# Recognizing a bacterial phosphopantetheine-binding protein with an antibody Fv

A protein surface that mixes hydrocarbon with polar groups poses a double problem: a binder must cover the greasy side chains while replacing the water it strips from their polar neighbors. An antibody Fv faced that problem at a largely helical site on a bacterial phosphopantetheine-binding protein. All structures and binding outcomes described here came from computation, not measurement.

Target sequence: PRTPVEEILTQVWEQVLGIERVGIHDNFFELGGDSLLSIQVIAKAHQAGVQLTPKQMFQHQTIADLATVADTTGAIQAEQGLVVGSLAVRGIEDCLF

Starting Fv: VH: QVQLVQSGAEVKKPGSSVKVSCKASGGSISSSFVSWVRQAPGQGLEWMGWILPDVRKTNYAQKFQGRVIITADESSNTAYMELNSLKSEDTAVYYCAKEDDDLYSPSDPYDFFLLAIWGQGTMVTVSS VL: DIVLTQTPLSLPVSLGDQASISCRSSQSLLFIDGIYLLHWYLQKPGQSPKLLIYKASDRASGVPDRFSGSGSGTDFTLKISRVEAEDLGVYFCSQGLDHMAPTFGAGTKLELK

Residues were numbered sequentially along each chain, not by an antibody convention. In the starting model, the heavy chain gathered around target Lys55, Phe58 and Gln59, while the light chain covered target residues from Ser35 to His46 and also reached Phe58. Each step mutated the incumbent, the best design up to that point.

## 1. Heavy-chain Phe33 to Asn and Asp111 to Asn

Phe33, in CDR-H1, lay against target Lys55 and Phe58. Asp111, in CDR-H3, touched target Thr53, Pro54 and Lys55 and hydrogen-bonded to the Lys55 backbone. After both became Asn, predicted affinity decreased relative to the incumbent. No reliable pose emerged. Losing either the ring or the negative charge beside the lysine could have been responsible.

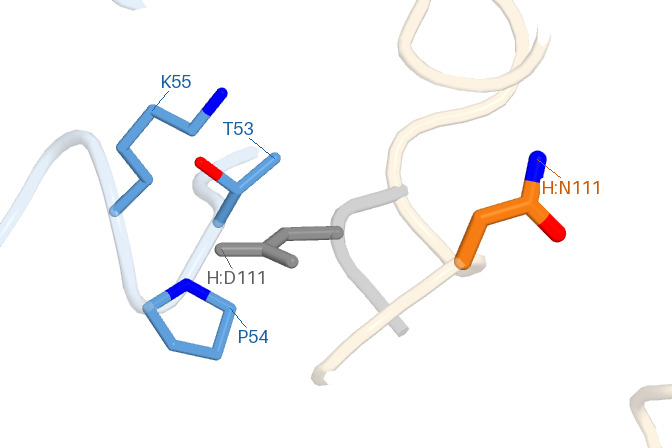
Heavy-chain Asp111 to Asn, overlaid on the earlier pose near target Thr53, Pro54 and Lys55, with the old side chain gray, the new one orange and target residues blue. Only one of the repeated predictions is pictured each time, with dashes for its possible hydrogen bonds; the description keeps to bonds found in a majority of the models.

## 2. Heavy-chain Phe33 to Leu

This mutation acted alone on the ring that met target Lys55 and Phe58. The variant's predicted binding fell far short of the incumbent's. The complex could not be modelled with confidence. Since leucine is also nonpolar, the position probably needed more than hydrophobicity, perhaps a flat face for the lysine's methylene groups to rest on.

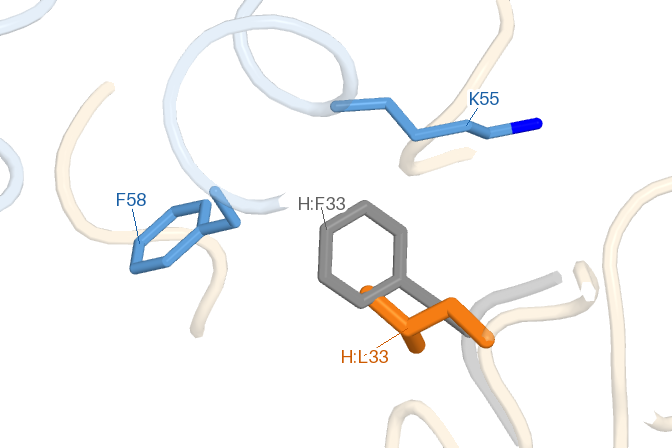
Heavy-chain Phe33 to Leu, overlaid on the earlier pose beside target Lys55 and Phe58.

## 3. Light-chain Asp33 to Tyr

Asp33, in CDR-L1, leaned on target His46 and hydrogen-bonded to it. The Tyr variant was predicted to perform on par with the incumbent, which was retained. Tyrosine made no lasting target contact, so the original bond probably contributed little, as is common when water competes for the same partners.

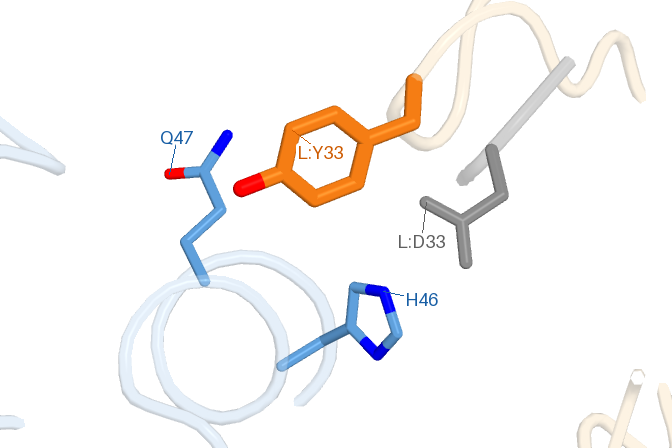
Light-chain Asp33 to Tyr, near target His46 and Gln47.

## 4. Heavy-chain Phe33 to Trp and Tyr110 to Ser

Phe33 bordered target Lys55 and Phe58, while Tyr110, in CDR-H3, hydrogen-bonded to target His46. Swapping in Trp and Ser left a much weaker predicted binder. Its placement was uncertain, and the effect of enlarging one ring could not be separated from that of removing the other.

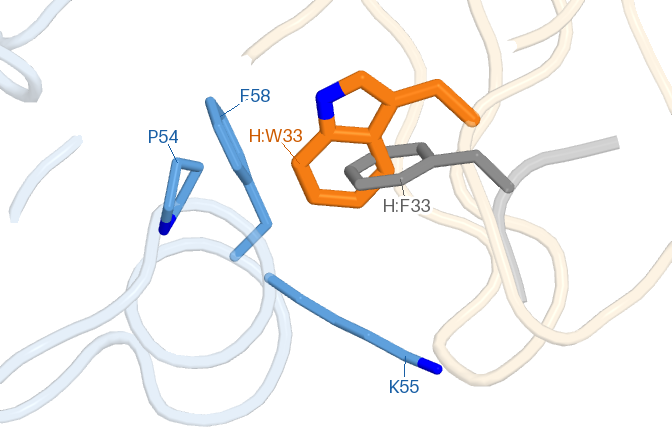
Heavy-chain Phe33 to Trp, with target Pro54, Lys55 and Phe58.

## 5. Heavy-chain Ser31 to Glu

Ser31, in CDR-H1, hydrogen-bonded to target Lys55 through its own backbone. With Glu there, predicted affinity was maintained, and the incumbent stayed. The pose shifted but the bond survived, presumably because a main-chain interaction depends little on the side chain.

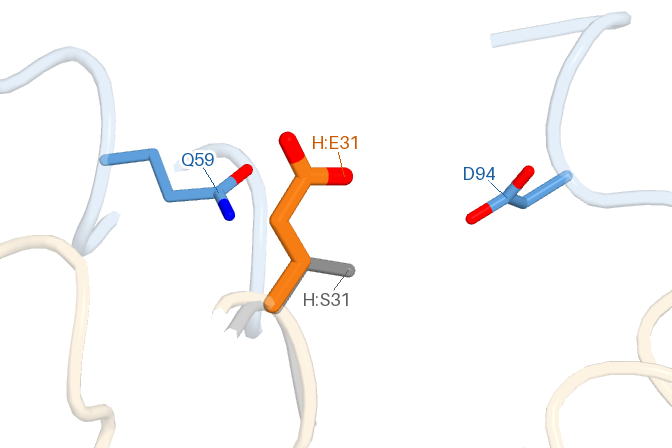
Heavy-chain Ser31 to Glu near target Gln59 and Asp94, with the old binder laid onto the new pose.

## 6. Heavy-chain Phe33 to Trp and Asp101 to Leu

Both original residues engaged target Lys55, Phe33 by packing and Asp101, in CDR-H3, through a salt bridge. In the prediction, the double mutant underperformed the incumbent by a wide margin. It yielded no trustworthy pose. Leucine could not pair with the lysine's charge, but its share of the loss was unknown.

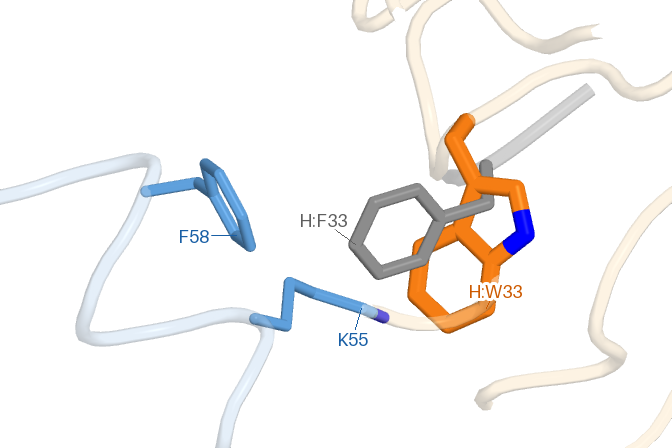
Heavy-chain Phe33 to Trp, overlaid on the earlier pose beside target Lys55 and Phe58.

## 7. Heavy-chain Ser30 to Arg and Pro106 to Thr

Neither Ser30, in CDR-H1, nor Pro106, in CDR-H3, touched the target consistently. The Arg and Thr variant was predicted to perform better than the incumbent and replaced it.

The new residues also stayed clear of the target. Elsewhere, heavy-chain Phe33 gained contact with target Pro54 and heavy-chain Leu52 with target Lys55, while heavy-chain Asp111 lost some packing. The loops may have settled differently, but the contacts did not single out either mutation.

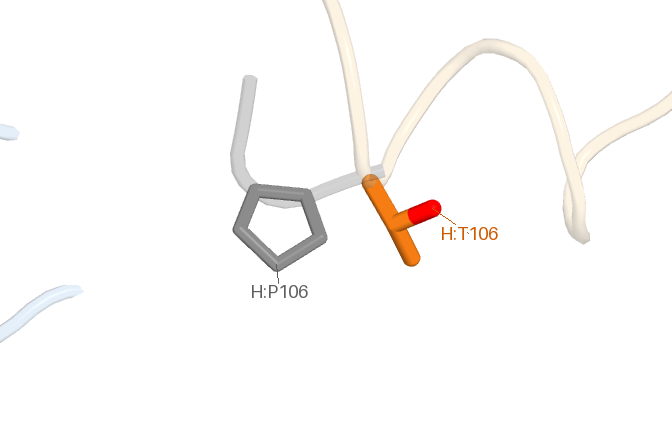
Heavy-chain Pro106 to Thr, with no target residue close enough to be drawn.

## 8. Heavy-chain Leu52 to Pro and Tyr110 to Val

Leu52, in CDR-H2, rested on target Lys55 and Phe58. Tyr110 now lay against target Ile42, His46 and Gln51, still bonded to the histidine. Introducing Pro and Val made the Fv a far weaker predicted binder.

Proline only grazed target Phe58 and Gln59, and valine held no contact. The pose moved, breaking hydrogen bonds from heavy-chain Ser31 and Asp54. Both replacements probably lacked reach, and proline may also have distorted its loop.

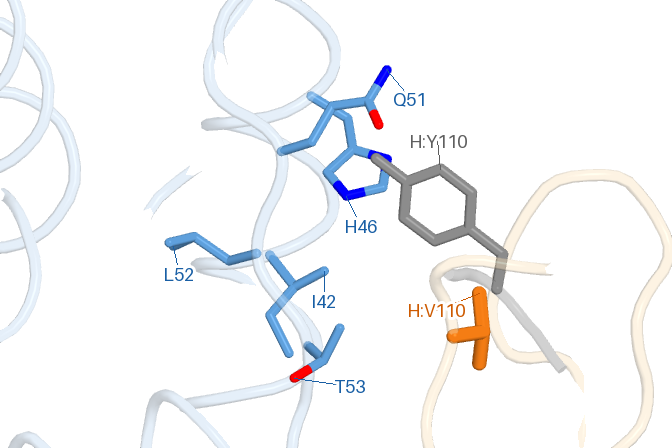
Heavy-chain Tyr110 to Val, with target Ile42, His46, Gln51, Leu52 and Thr53.

## 9. Heavy-chain Phe33 to Ser and Tyr110 to Ser

Phe33 covered target Pro54, Lys55 and Phe58, and Tyr110 covered target Ile42, His46 and Gln51. With serine at both positions, predicted affinity dropped sharply below the incumbent's. No dependable pose was found, plausibly because small hydroxyl side chains could not replace so much nonpolar surface.

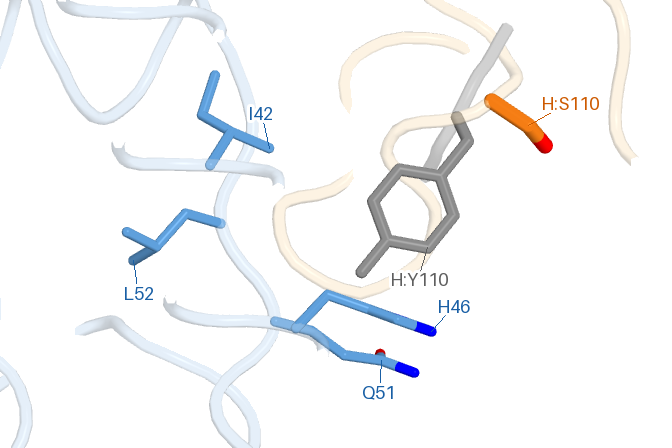
Heavy-chain Tyr110 to Ser, overlaid on the earlier pose near target Ile42, His46, Gln51 and Leu52.

## 10. Heavy-chain Leu52 to Tyr and light-chain Met100 to Tyr

Leu52 touched target Lys55 and Phe58. Met100, in CDR-L3, nestled among target Ser35, Ser38, Ile39, Pro54 and Phe58. The double tyrosine variant's computed binding trailed far behind the incumbent's.

Tyr52 hydrogen-bonded to target Gln59, which heavy-chain Asp54 relinquished, and Tyr100 touched only target Asp34 and Ser35. Neither reached target Phe58, suggesting that stiff rings fitted poorly where aliphatic chains had served.

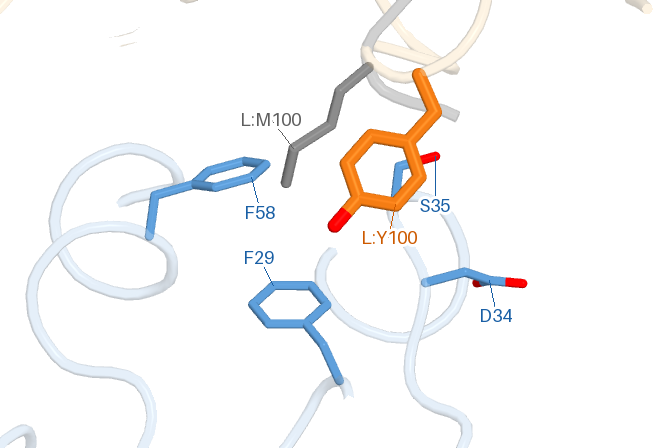
Light-chain Met100 to Tyr near target Phe29, Asp34, Ser35 and Phe58, with the old binder laid onto the new pose.

## 11. Heavy-chain Phe33 to Lys and Tyr110 to Thr

These mutations replaced the rings facing target Lys55 and His46, respectively. The variant was predicted to perform much worse than the incumbent. It could not be placed reliably. A positive charge beside target Lys55 may have added repulsion, although losing the rings could have sufficed.

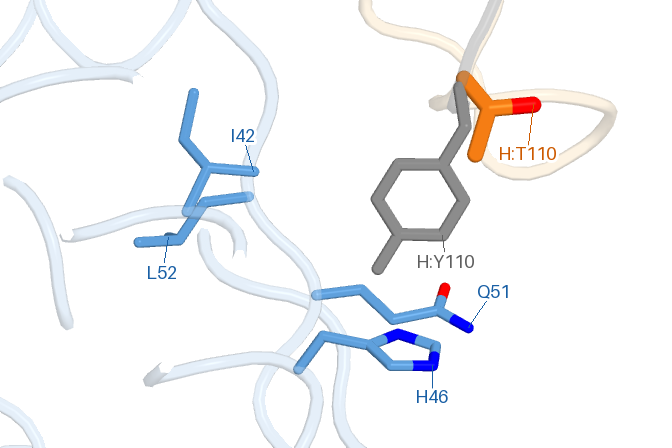
Heavy-chain Tyr110 to Thr, overlaid on the earlier pose near target Ile42, His46, Gln51 and Leu52.

## 12. Heavy-chain Trp50 to Ile and Tyr110 to Val

Trp50, in CDR-H2, pressed against target Phe58, and Tyr110 spanned target Ile42, His46 and Gln51. Substituting Ile and Val produced a weaker predicted binder than the incumbent.

Isoleucine lost the target, valine kept only target His46, and heavy-chain Phe33 slipped off target Phe58. New light-chain contacts with target Ser35 and Leu36 apparently did not make up for the lost aromatic packing.

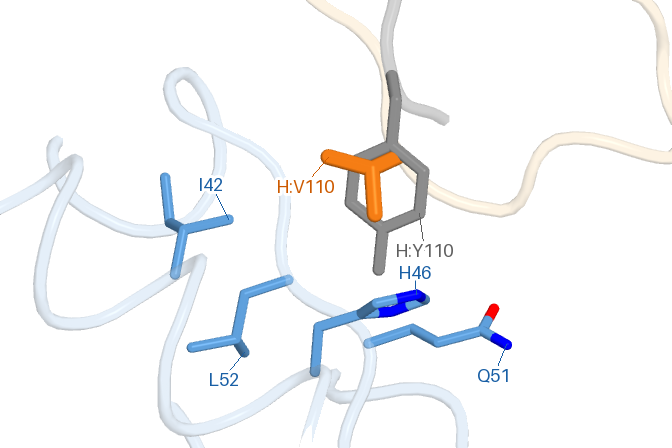
Heavy-chain Tyr110 to Val, with target Ile42, His46, Gln51 and Leu52.

## 13. Light-chain Asp33 to His and His99 to Glu

Asp33 hydrogen-bonded to target His46, and His99, in CDR-L3, touched target Leu36. Following the mutations to His and Glu, predicted affinity decreased from the incumbent's level.

His33 merely brushed target His46. Glu99 hydrogen-bonded to target Ser38 and lay against Ser35 and Phe58, while heavy-chain Phe33 and Phe113 lost target Pro54. Because step 3 had tolerated the loss of Asp33, the likelier cost was a carboxylate shielded from water beside a phenyl ring, though this was not isolated.

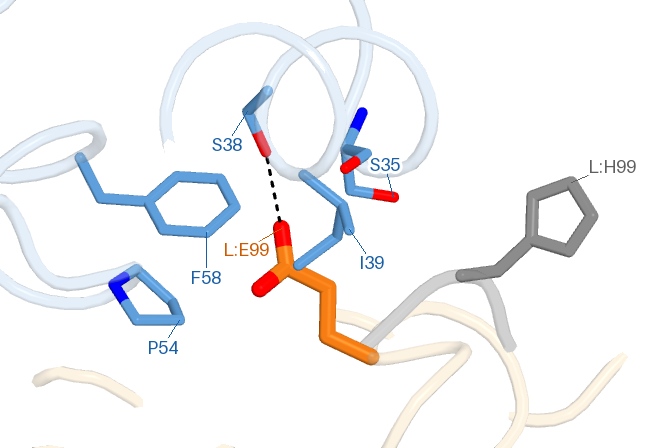
Light-chain His99 to Glu near target Ser35, Ser38, Ile39, Pro54 and Phe58, with the old binder laid onto the new pose.

## 14. Heavy-chain Ser31 to Asp and Phe33 to Trp

Ser31 made its backbone bond to target Lys55, and Phe33 lay over target Pro54, Lys55 and Phe58. The variant's predicted binding outperformed the incumbent's, and both mutations were carried forward.

In a shifted pose, Asp31 kept the backbone bond and Trp33 covered target Pro54 and Lys55. Heavy-chain Asp111 gained hydrogen bonds to target Thr53 and the Lys55 backbone, while heavy-chain Asp101 lost its salt bridge. A broad indole and a nearby acid may both have suited the lysine. Trp33 had fared badly in steps 4 and 6, so its effect apparently depended on the accompanying mutations.

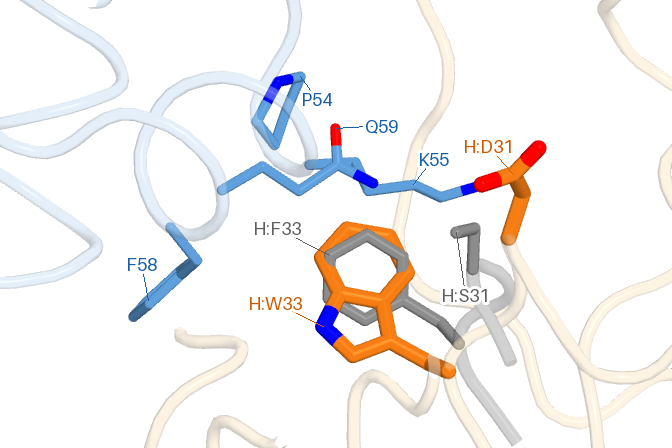
Heavy-chain Phe33 to Trp and Ser31 to Asp, with target Pro54, Lys55, Phe58 and Gln59.

## 15. Light-chain His99 to Ile

His99 now touched target Ser35, Ile39 and Phe58, and its backbone hydrogen-bonded to Ser35. The Ile variant was predicted to perform better than the incumbent and took its place.

Isoleucine preserved the backbone bond and the contact with target Phe58. Heavy-chain Asp31 gained a hydrogen bond to target Gln59, and light-chain Ile32 reached target Ile39. A nonpolar side chain was probably easier to bury against Phe58 than histidine or glutamate.

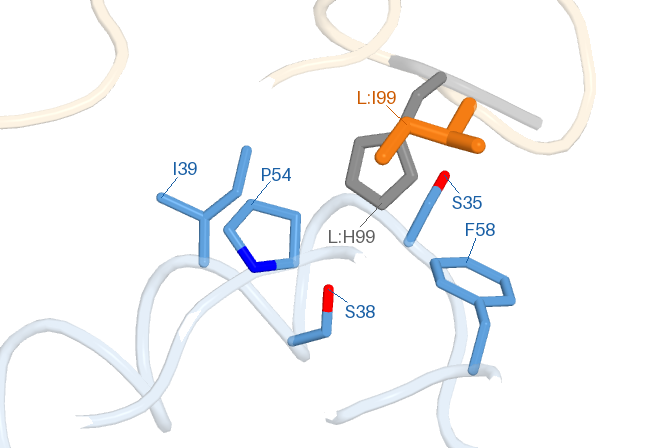
Light-chain His99 to Ile, with target Ser35, Ser38, Ile39, Pro54 and Phe58.

## 16. Heavy-chain Pro109 to Ala and Tyr110 to Phe

Pro109, in CDR-H3, skimmed target Gln51, Leu52 and Thr53, while Tyr110 rested on target Ile42. Swapping in Ala and Phe left a predicted binder about as good as the incumbent, which remained.

Alanine grazed target Thr53, and phenylalanine lay against target Ile42 and His46. The ring at position 110 seemed to matter more than its hydroxyl.

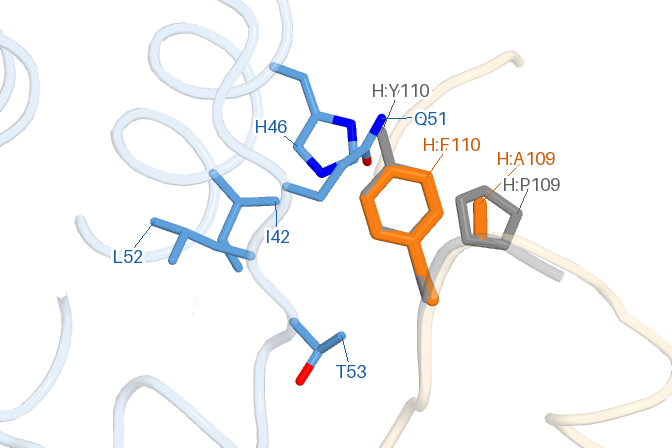
Heavy-chain Tyr110 to Phe and Pro109 to Ala, with target Ile42, His46, Gln51, Leu52 and Thr53.

## 17. Heavy-chain Asp31 to Gln and Trp33 to Val

Asp31 hydrogen-bonded to target Lys55 and Gln59, and Trp33 covered target Pro54 and Lys55. With Gln and Val, predicted affinity fell steeply from the incumbent's.

The pose shifted, glutamine retained only the backbone bond to target Lys55, and valine made no persistent contact. In light of step 2, the missing ring was the likelier cause, though the lost Gln59 bond may have contributed.

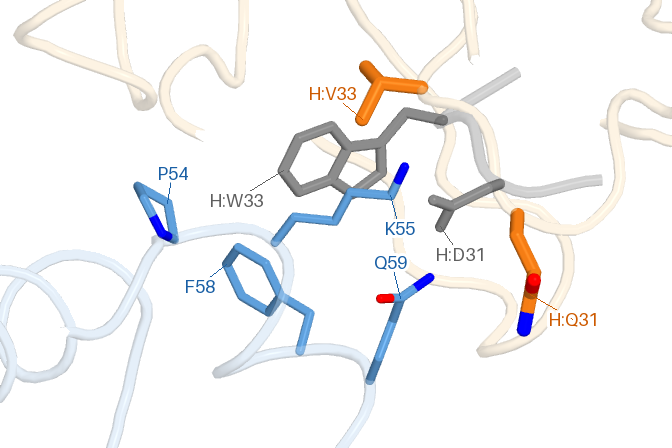
Heavy-chain Asp31 to Gln and Trp33 to Val, with target Pro54, Lys55, Phe58 and Gln59.

## 18. Heavy-chain Asp54 to His and light-chain Ile32 to Glu

Asp54, in CDR-H2, hydrogen-bonded to target Gln59. Ile32, in CDR-L1, sat on target Ile39, Ile42 and Ala43. The variant's modelled binding greatly underperformed the incumbent's.

His54 lost touch with the target, and Glu32 left the nonpolar patch to hydrogen-bond with target His46. That bond was probably poor compensation for the packing and the Gln59 bond given up.

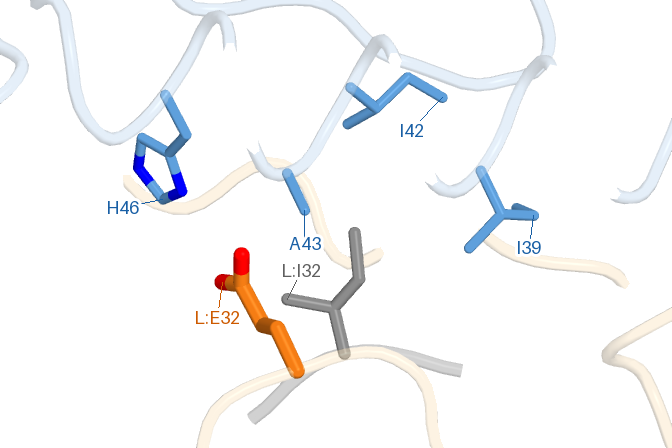
Light-chain Ile32 to Glu, with target Ile39, Ile42, Ala43 and His46.

## The resulting design and what the target favored

The best design came from step 15. It carried heavy-chain Arg30, Asp31, Trp33 and Thr106 with light-chain Ile99, and was predicted to bind far better than the starting Fv, through a confidently modelled interface.

Final Fv: VH: QVQLVQSGAEVKKPGSSVKVSCKASGGSIRDSWVSWVRQAPGQGLEWMGWILPDVRKTNYAQKFQGRVIITADESSNTAYMELNSLKSEDTAVYYCAKEDDDLYSTSDPYDFFLLAIWGQGTMVTVSS VL: DIVLTQTPLSLPVSLGDQASISCRSSQSLLFIDGIYLLHWYLQKPGQSPKLLIYKASDRASGVPDRFSGSGSGTDFTLKISRVEAEDLGVYFCSQGLDIMAPTFGAGTKLELK

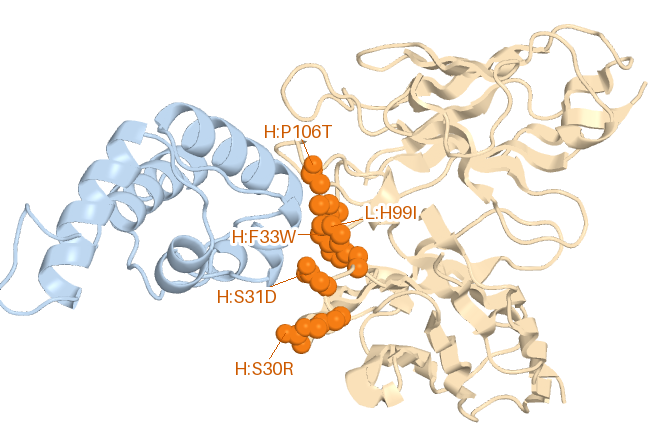
The whole final complex, with the target pale blue, the binder pale orange and side chains that differ from the start shown as orange spheres.

Around target Pro54 and Lys55, the predictions favored an aromatic residue at heavy-chain 33, with acids nearby. Heavy-chain Glu99 supplied the salt bridge to Lys55, and heavy-chain Asp111 bonded to its backbone and to Thr53. Heavy-chain Asp31 and Asp54 provided hydrogen-bond partners for target Gln59.

Target Phe58 was best served by a nonpolar enclosure of heavy-chain Trp50 and Leu52 and light-chain Ile99 and Met100, the last two also bonding to target Ser35 through their backbones. The helical face bearing target Ile39, Ile42 and Ala43 suited hydrophobic light-chain Phe31 and Ile32, together with a Tyr or Phe ring at heavy-chain 110. Hydrogen bonds to target His46 appeared dispensable.

The predictions disfavored nonaromatic residues at heavy-chain 33. On the less direct evidence of paired mutations, they also argued against shrinking heavy-chain 50 or 110, placing Pro or Tyr at heavy-chain 52 or Tyr at light-chain 100, and bringing carboxylates against the nonpolar patches, even where a new hydrogen bond resulted.